# Side-chain swaps in a minibinder for 5-hydroxyisourate hydrolase

The starting design was a helical, 90-residue minibinder set against strands and loops of 5-hydroxyisourate hydrolase from teleost fish. All structures and binding effects here were computed rather than measured, so they may be mistaken.

Target sequence: MSASRLRQLKSQILPDNKLTAMAGSPSPLTTHVLNTAMGVPGSNMALSLYQQDPSTNTWNLITTGTTNDDGRCPGLIAKESFTSGVYKMHFETAQYWASLGETCFYPYVEIVFTINDPGQKYHIPLLLSRFSYSTYRGS

Starting binder: HHRFSDEEREIFGMIRILRLRLLHALRVKGNAERAYRIYRLVRRDLEDQYDGLSPEAVRRIERMFDRLERMIERGDRRIRRDRRTGRRRQ

Backbone model:
């Protein structure tokens, strides 16, 4: 009977350690780093997501992460935590280029955006070269 | 009033800018493989978003990408011809 209880505890811990948004639930907020200079995903780029406190205008850290081999960062925020407000996504662009032996004009890139309807999906990619970047709002 | 949403129109503009980057890869760098990689990368990112777009916008995006692919193919043939005649772009 002890082995069954241990297995049950492990299964409860494992689901708790794996966020539903990270485990395959639709993510309400996604990004994708595209290295448009080389035509490859922007893999292994460090990034951070913040939400602004409307009363103090300070940035509260929500998530830190690193882009995967496809240039994506799953699990930026769980649907249950995704509320209306102003968000900032911070990308460590100079570190990314330095890992490839290159310099970047942008030490980092920040994309600031407003969420009015957290019930919708938002895709905020970074299209990056050494001397320019762009984004658009997808879904 | 507008046939396409602001988001859809911004996507169309991004694809027009992409065209300029592909031309640079083809004509300045003489590198059709790089042009094709950039094209595929951006197209795949947008394909994952089609469910949030109108069907008419998706059809227009697909036509824009098909046109870009044909442009890359023409550029590749020109690059290969130039190499055969001893002329190359670096």
């Amino acid at each position: 009977m002890s082995a069954s209880r241990l297995r049950q505890l492990k299964s409860q811990i494992l689901p708790d350690n794996k966020l539903t948004a990270m485990a395959g639930s639709p993510s309400p907020l996604t990004t994708h780093v595209l290295n448009t200079a080389m035509g490859v995903p922007g893999s292994n780029m460090a990034l951070s997501l913040y939400q602004q406190d409307p009363s103090t205008n300070t940035w509260n850290l929500i998530t830190t992460g690193t882009t995967n081999d496809d240039g994506r960062c799953p699990g930026l925020i769980a649907k249950e935590s995704f509320t209306s407000g102003v968000y900032k996504m911070h990308f460590e662009t100079a570190q990314y280029w330095a890992s490839l032996g290159e310099t970047c004009f942008y030490p980092y890139v920040e994309i600031v955006f407003t969420i009015n309807d957290p019930g919708q999906k938002y895709h905020i990619p970074l299209l990056l070269s050494r001397f320019s970047y762009s984004t658009y709002r997808g879904s | 009033h507008h046939r396409f949403s602001d988001e859809e129109r911004e996507i169309f503009g991004m694809i027009r800018i992409l065209r300029l980057r592909l031309l640079h890869a083809l004509r300045v760098k003489g590198n059709a493989e790089r042009a094709y990689r950039i094209y595929r990368l951006v197209r795949r990112d947008l394909e994952d978003q089609y469910d949030g777009l109108s069907p008419e916008a998706v059809r227009r995006i697909e036509r824009m990408f098909d046109r870009l692919e044909r442009m890359i193919e023409r550029g590749d043939r020109r690059i290969r011809r130039d190499r055969r005649t001893g002329r190359r772009r670096q």

Binder helix 2 supplied most of the interface. Its Leu41 lay against target Leu34, Gly39, Val40 and Pro41, while Asp45 hydrogen-bonded to target His32, His123 and Tyr136. From helix 1, Ile11 and Met14 touched that same tyrosine, and Glu7 formed a salt bridge with target Arg137.

## Q49M

Q49M, on helix 2, ranked lower than the start. The glutamine had rested against target His123 and Ser139, hydrogen-bonding to Tyr136 and the Ser139 backbone. The variant could not be placed reliably, so the missing amide is only a likely cause.

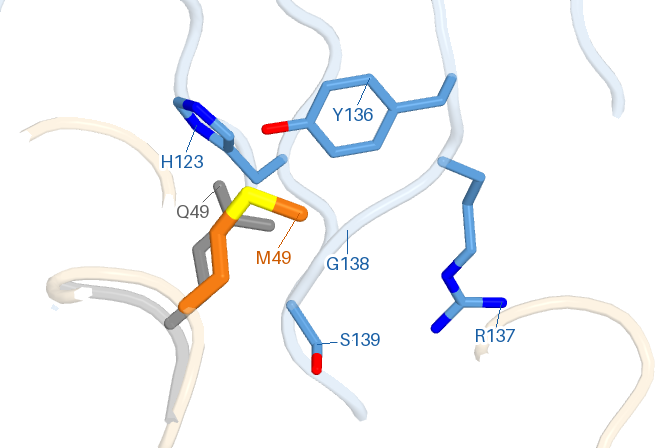
Q49M overlaid on the earlier pose, with the old side chain gray, the new one orange and target residues, including His123, Tyr136 and Ser139, blue. Throughout, dashed lines are the polar contacts of just the one model drawn; the discussion ignores those that don't recur across predictions.

## Q49L

Q49L was computed to be unfavorable. No dependable pose emerged, but leucine's side chain cannot make hydrogen bonds, which again suggested that this position needs a polar group.

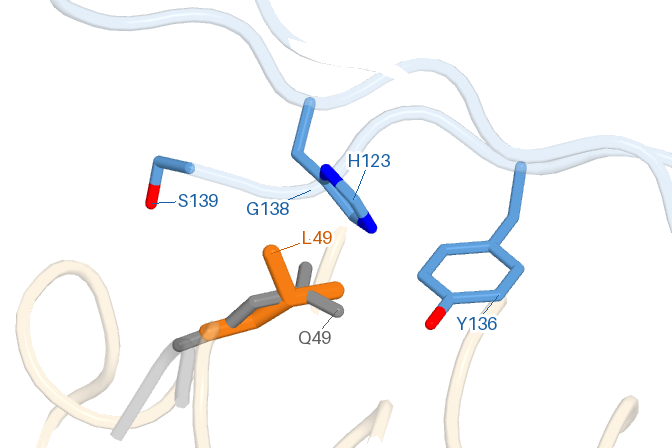
Q49L on the earlier pose, beside target His123, Tyr136, Gly138 and Ser139.

## L41M+Q49E

With L41M+Q49E, the modelled interface deteriorated. A flexible methionine replaced the leucine on target Leu34 and Pro41, and an acid replaced the amide near Ser139. The binder's placement became uncertain, and either swap could have contributed.

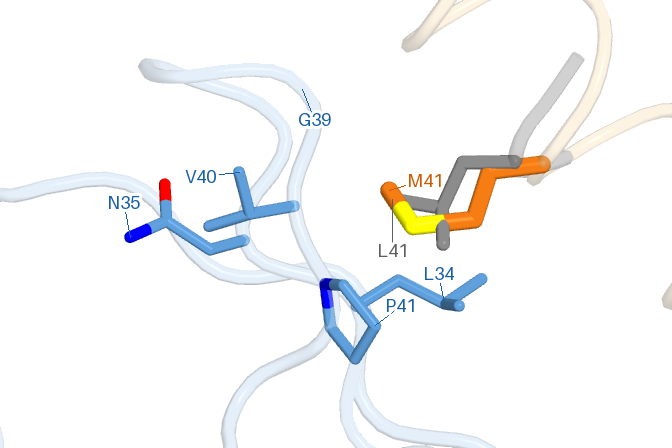
L41M near target Leu34, Gly39, Val40 and Pro41.

## L41S+L46H

L41S+L46H was predicted to diminish binding, so the start remained the template. Binder Leu41 had covered the patch around target Leu34, and Leu46 had touched target Tyr136. Polar replacements plausibly gave up that hydrophobic packing, though there was no trustworthy pose to check.

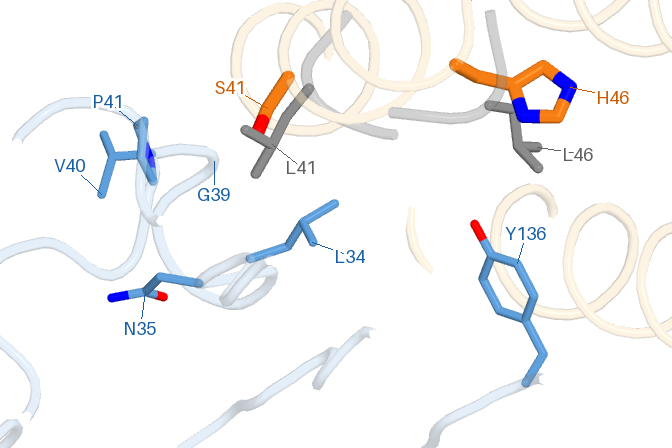
L41S+L46H on the earlier pose, with target Leu34, Pro41 and Tyr136.

## R34L

R34L, on helix 2, ranked far higher and became the template. The arginine had only grazed target Ala37 and Met38, whereas leucine settled against Met38, and the binder shifted its pose. A nonpolar side chain probably suits this loop methionine better than a charged one, although the shift may also have mattered.

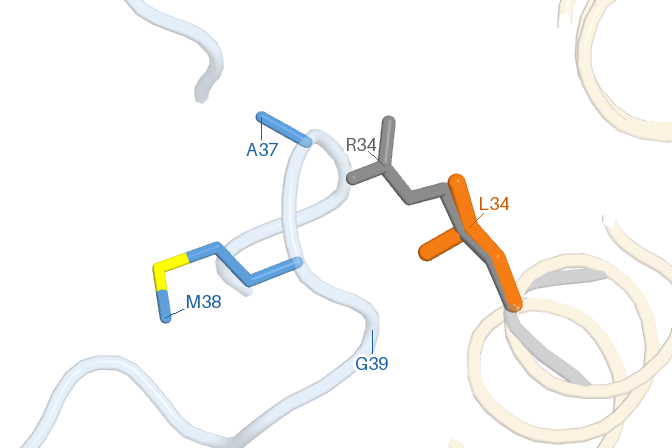
R34L by target Ala37, Met38 and Gly39, with the old binder overlaid on the new pose.

## E7T

The modelled interface improved with E7T, which was kept. On helix 1, the salt bridge to target Arg137 gave way to a hydrogen bond with it and packing against Gly138. A short polar residue may fit this tail more closely. Elsewhere, binder Glu73 paired with target Lys10 and binder Asp76 met target Leu6, so the gain need not have been local.

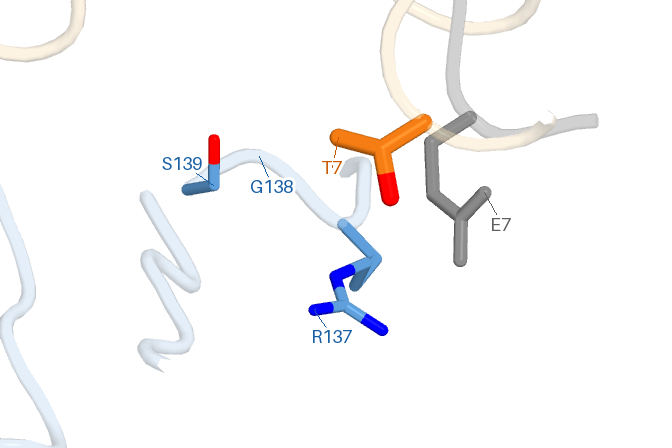
E7T beside target Arg137, Gly138 and Ser139.

## E10S+I38V

E10S+I38V was predicted to boost binding, and both swaps were carried forward. On helix 1, Glu10 had hardly reached the target, but serine hydrogen-bonded to the backbone of target Arg137. On helix 2, valine retained isoleucine's contact with target Thr36. The new bond is a tempting explanation, but neither swap was tested alone.

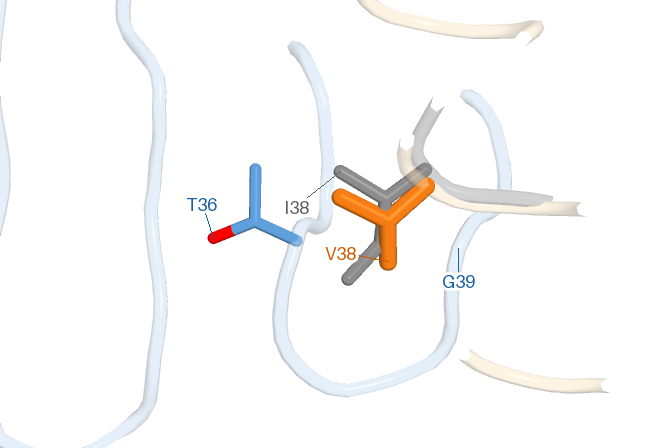
I38V next to target Thr36 and Gly39.

## R80E

R80E left the ranking about the same and was not kept. Neither residue made lasting contact with the target from helix 3, which probably explains why reversing the charge mattered so little.

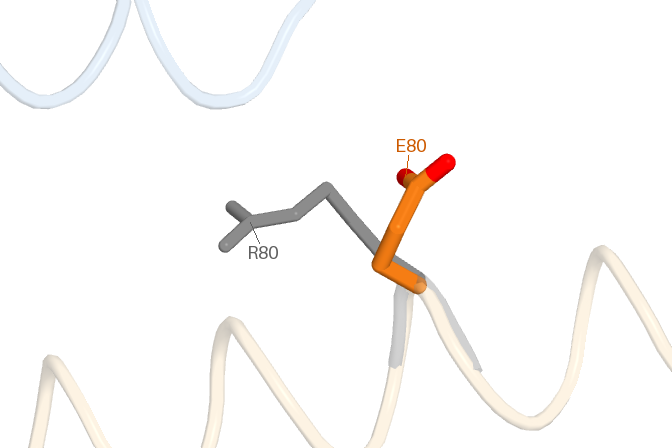
R80E, with the old binder overlaid on the new pose and no target residue near enough to draw.

## S10V+L41N

S10V+L41N was computed to be strongly unfavorable. Valine removed the hydroxyl that had bonded to the target's Arg137 backbone, and asparagine put a polar amide where leucine had met target Leu34 and Pro41. Either loss could have hurt, and the design had no convincing binding arrangement.

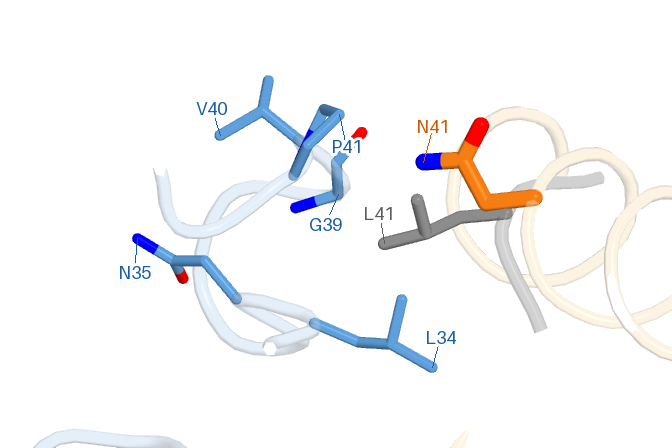
L41N on the earlier pose, facing target Leu34, Gly39, Val40 and Pro41.

## Q49E

On its own, Q49E ranked lower than the template. Glutamate still hydrogen-bonded to target Ser139 but lost glutamine's packing on His123 and Tyr136, and binder Thr7 lost a bond to Ser139. Considering the methionine and leucine results too, the site seemed to prefer a side chain both polar and neutral.

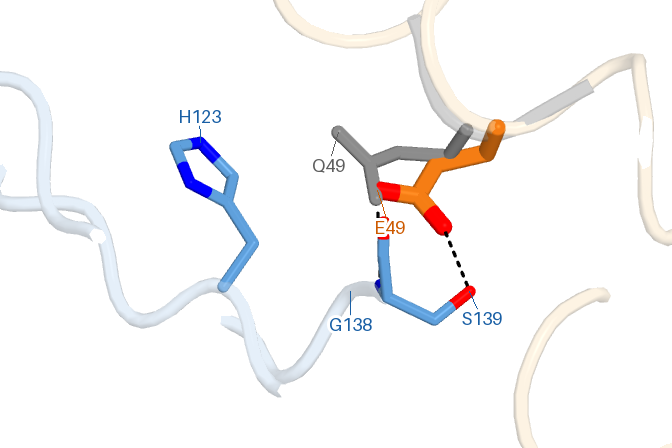
Q49E near target His123, Gly138 and Ser139, with the old binder overlaid on the new pose.

## L46Y

L46Y was computed to be roughly neutral, leaving the template unchanged. Leucine on helix 2 had leaned on target Tyr136, which the new ring only skimmed. Binder Ile11 gained contact with Tyr136 while Met14 and Val42 left target Leu127, so gains and losses may have cancelled.

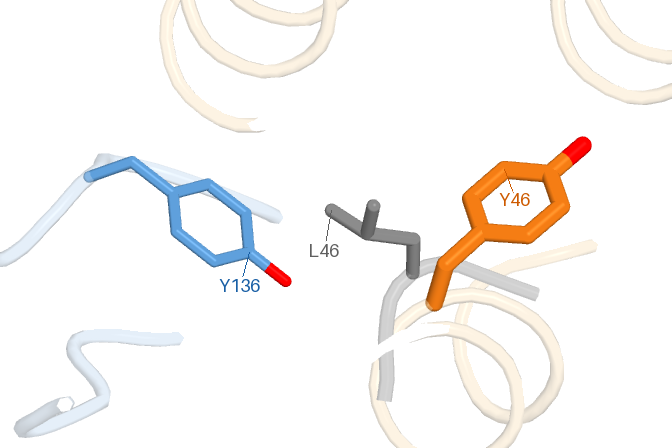
L46Y beside target Tyr136.

## L46M

L46M improved the modelled interface and joined the template. Methionine kept the contact with target Tyr136, perhaps fitting the ring better through its flexible, unbranched chain. Surrounding contacts changed much as with tyrosine, though here binder Thr7 also regained its hydrogen bond to target Arg137.

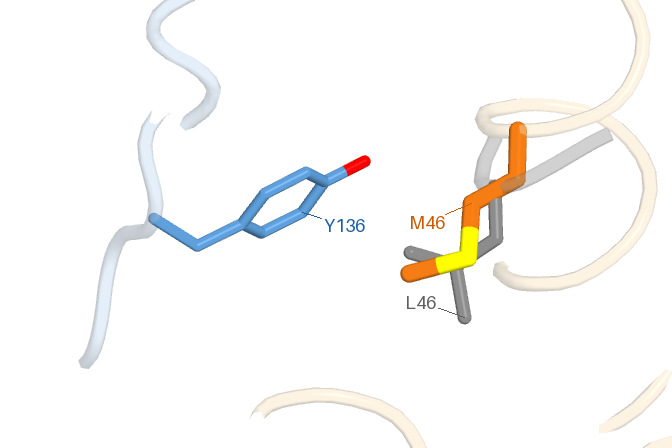
L46M beside target Tyr136.

## D45S

Predicted binding held about steady with D45S, which was not adopted. Serine kept the hydrogen bond to target His32 and the contact with target Leu34, but lost aspartate's bonds to His123 and Tyr136. A new backbone hydrogen bond between binder Gln49 and target Ser139 may have compensated, or the lost bonds may have been worth little.

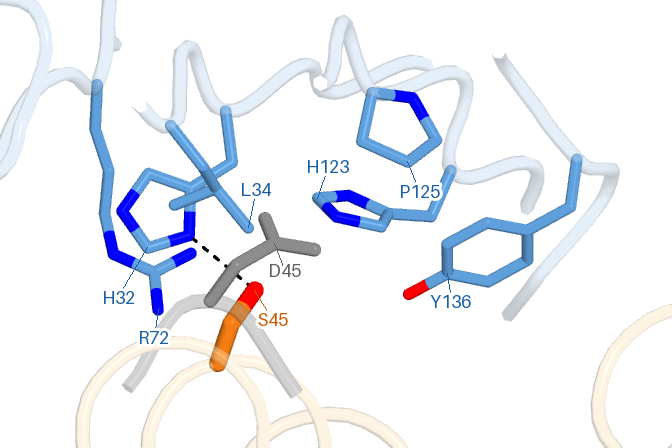
D45S among target His32, Leu34, His123 and Tyr136.

## D6E

D6E ranked about level with the template and was set aside. Lengthening this helix 1 side chain preserved its charge, and neither version touched the target consistently.

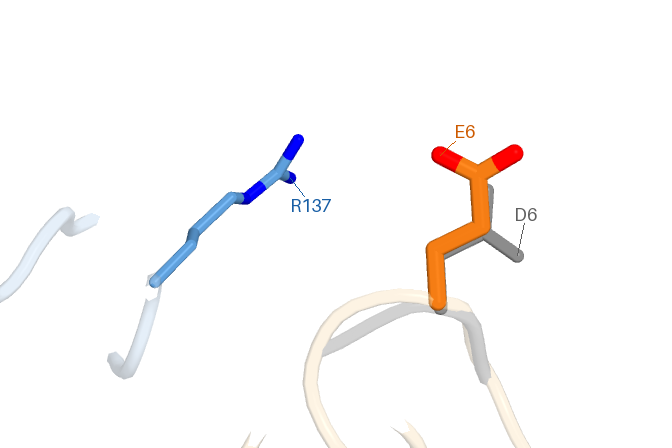
D6E with target Arg137.

## V38N+D45R

The modelled interface deteriorated sharply with V38N+D45R. Valine had sat against target Thr36, and aspartate among His32, His123 and Tyr136. A long, positive arginine might crowd that site or repel nearby target Arg72, while asparagine might pack poorly. With paired swaps and no reliable pose, the cause stayed unresolved.

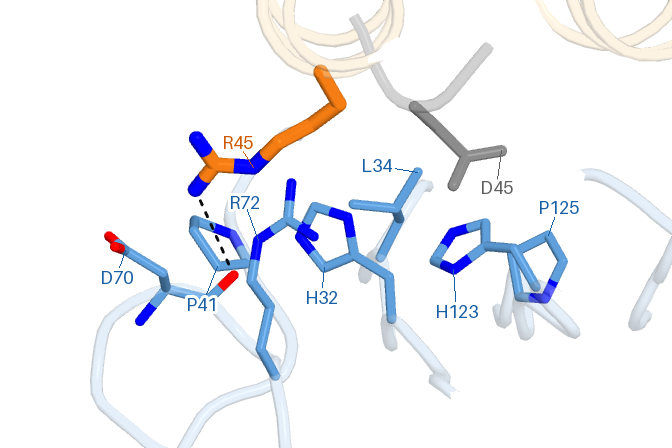
D45R amid target His32, Asp70, Arg72 and His123.

## L41Y

L41Y was predicted to diminish binding and was dropped. Tyrosine stayed on target Leu34, Val40 and Pro41 and added hydrogen bonds to His32 and the Asp70 backbone. However, it left Gly39, binder Arg44 lost its salt bridge to target Asp70, and binder Asp45 rearranged its contacts. The larger ring may have disturbed its neighbours more than its new bonds repaid.

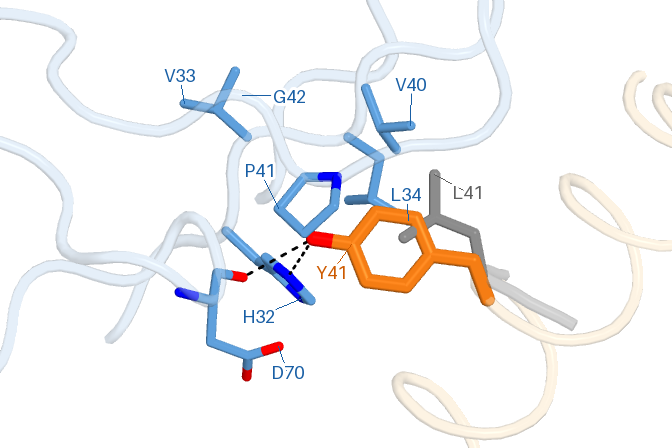
L41Y with target His32, Leu34, Val40, Pro41 and Asp70.

## E7T+E10S+R34L+I38V+L46M

The best design overall carried E7T+E10S+R34L+I38V+L46M. It ranked far higher than the start, and its interface was predicted with confidence.

Final binder: HHRFSDTERSIFGMIRILRLRLLHALRVKGNAELAYRVYRLVRRDMEDQYDGLSPEAVRRIERMFDRLERMIERGDRRIRRDRRTGRRRQ

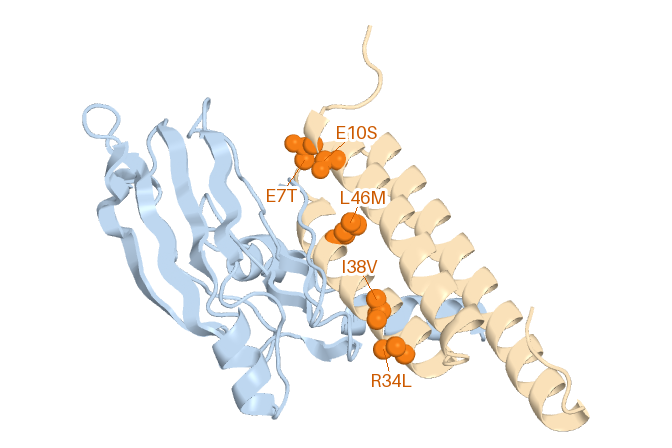
The final complex, with the target pale blue, the binder pale orange and side chains that differ from the start as orange spheres.

## What this target wants from a binder

The predictions favored an interface carried by nonpolar side chains on binder helix 2: leucine at 34 against target Met38, leucine at 41 on the patch around target Leu34 and Pro41, and methionine at 46 against target Tyr136. Position 49 did best with glutamine's neutral amide, while 45 accepted either aspartate or serine as a partner for target His32. On helix 1, they favored small hydroxyl residues at 7 and 10 near target Arg137, although Ser10 arrived together with Val38.

The modelled results argued against arginine at binder position 34, tyrosine at 41, and nonpolar or acidic residues at 49. Serine or asparagine at 41 and arginine at 45 also looked risky, though each appeared only alongside another swap.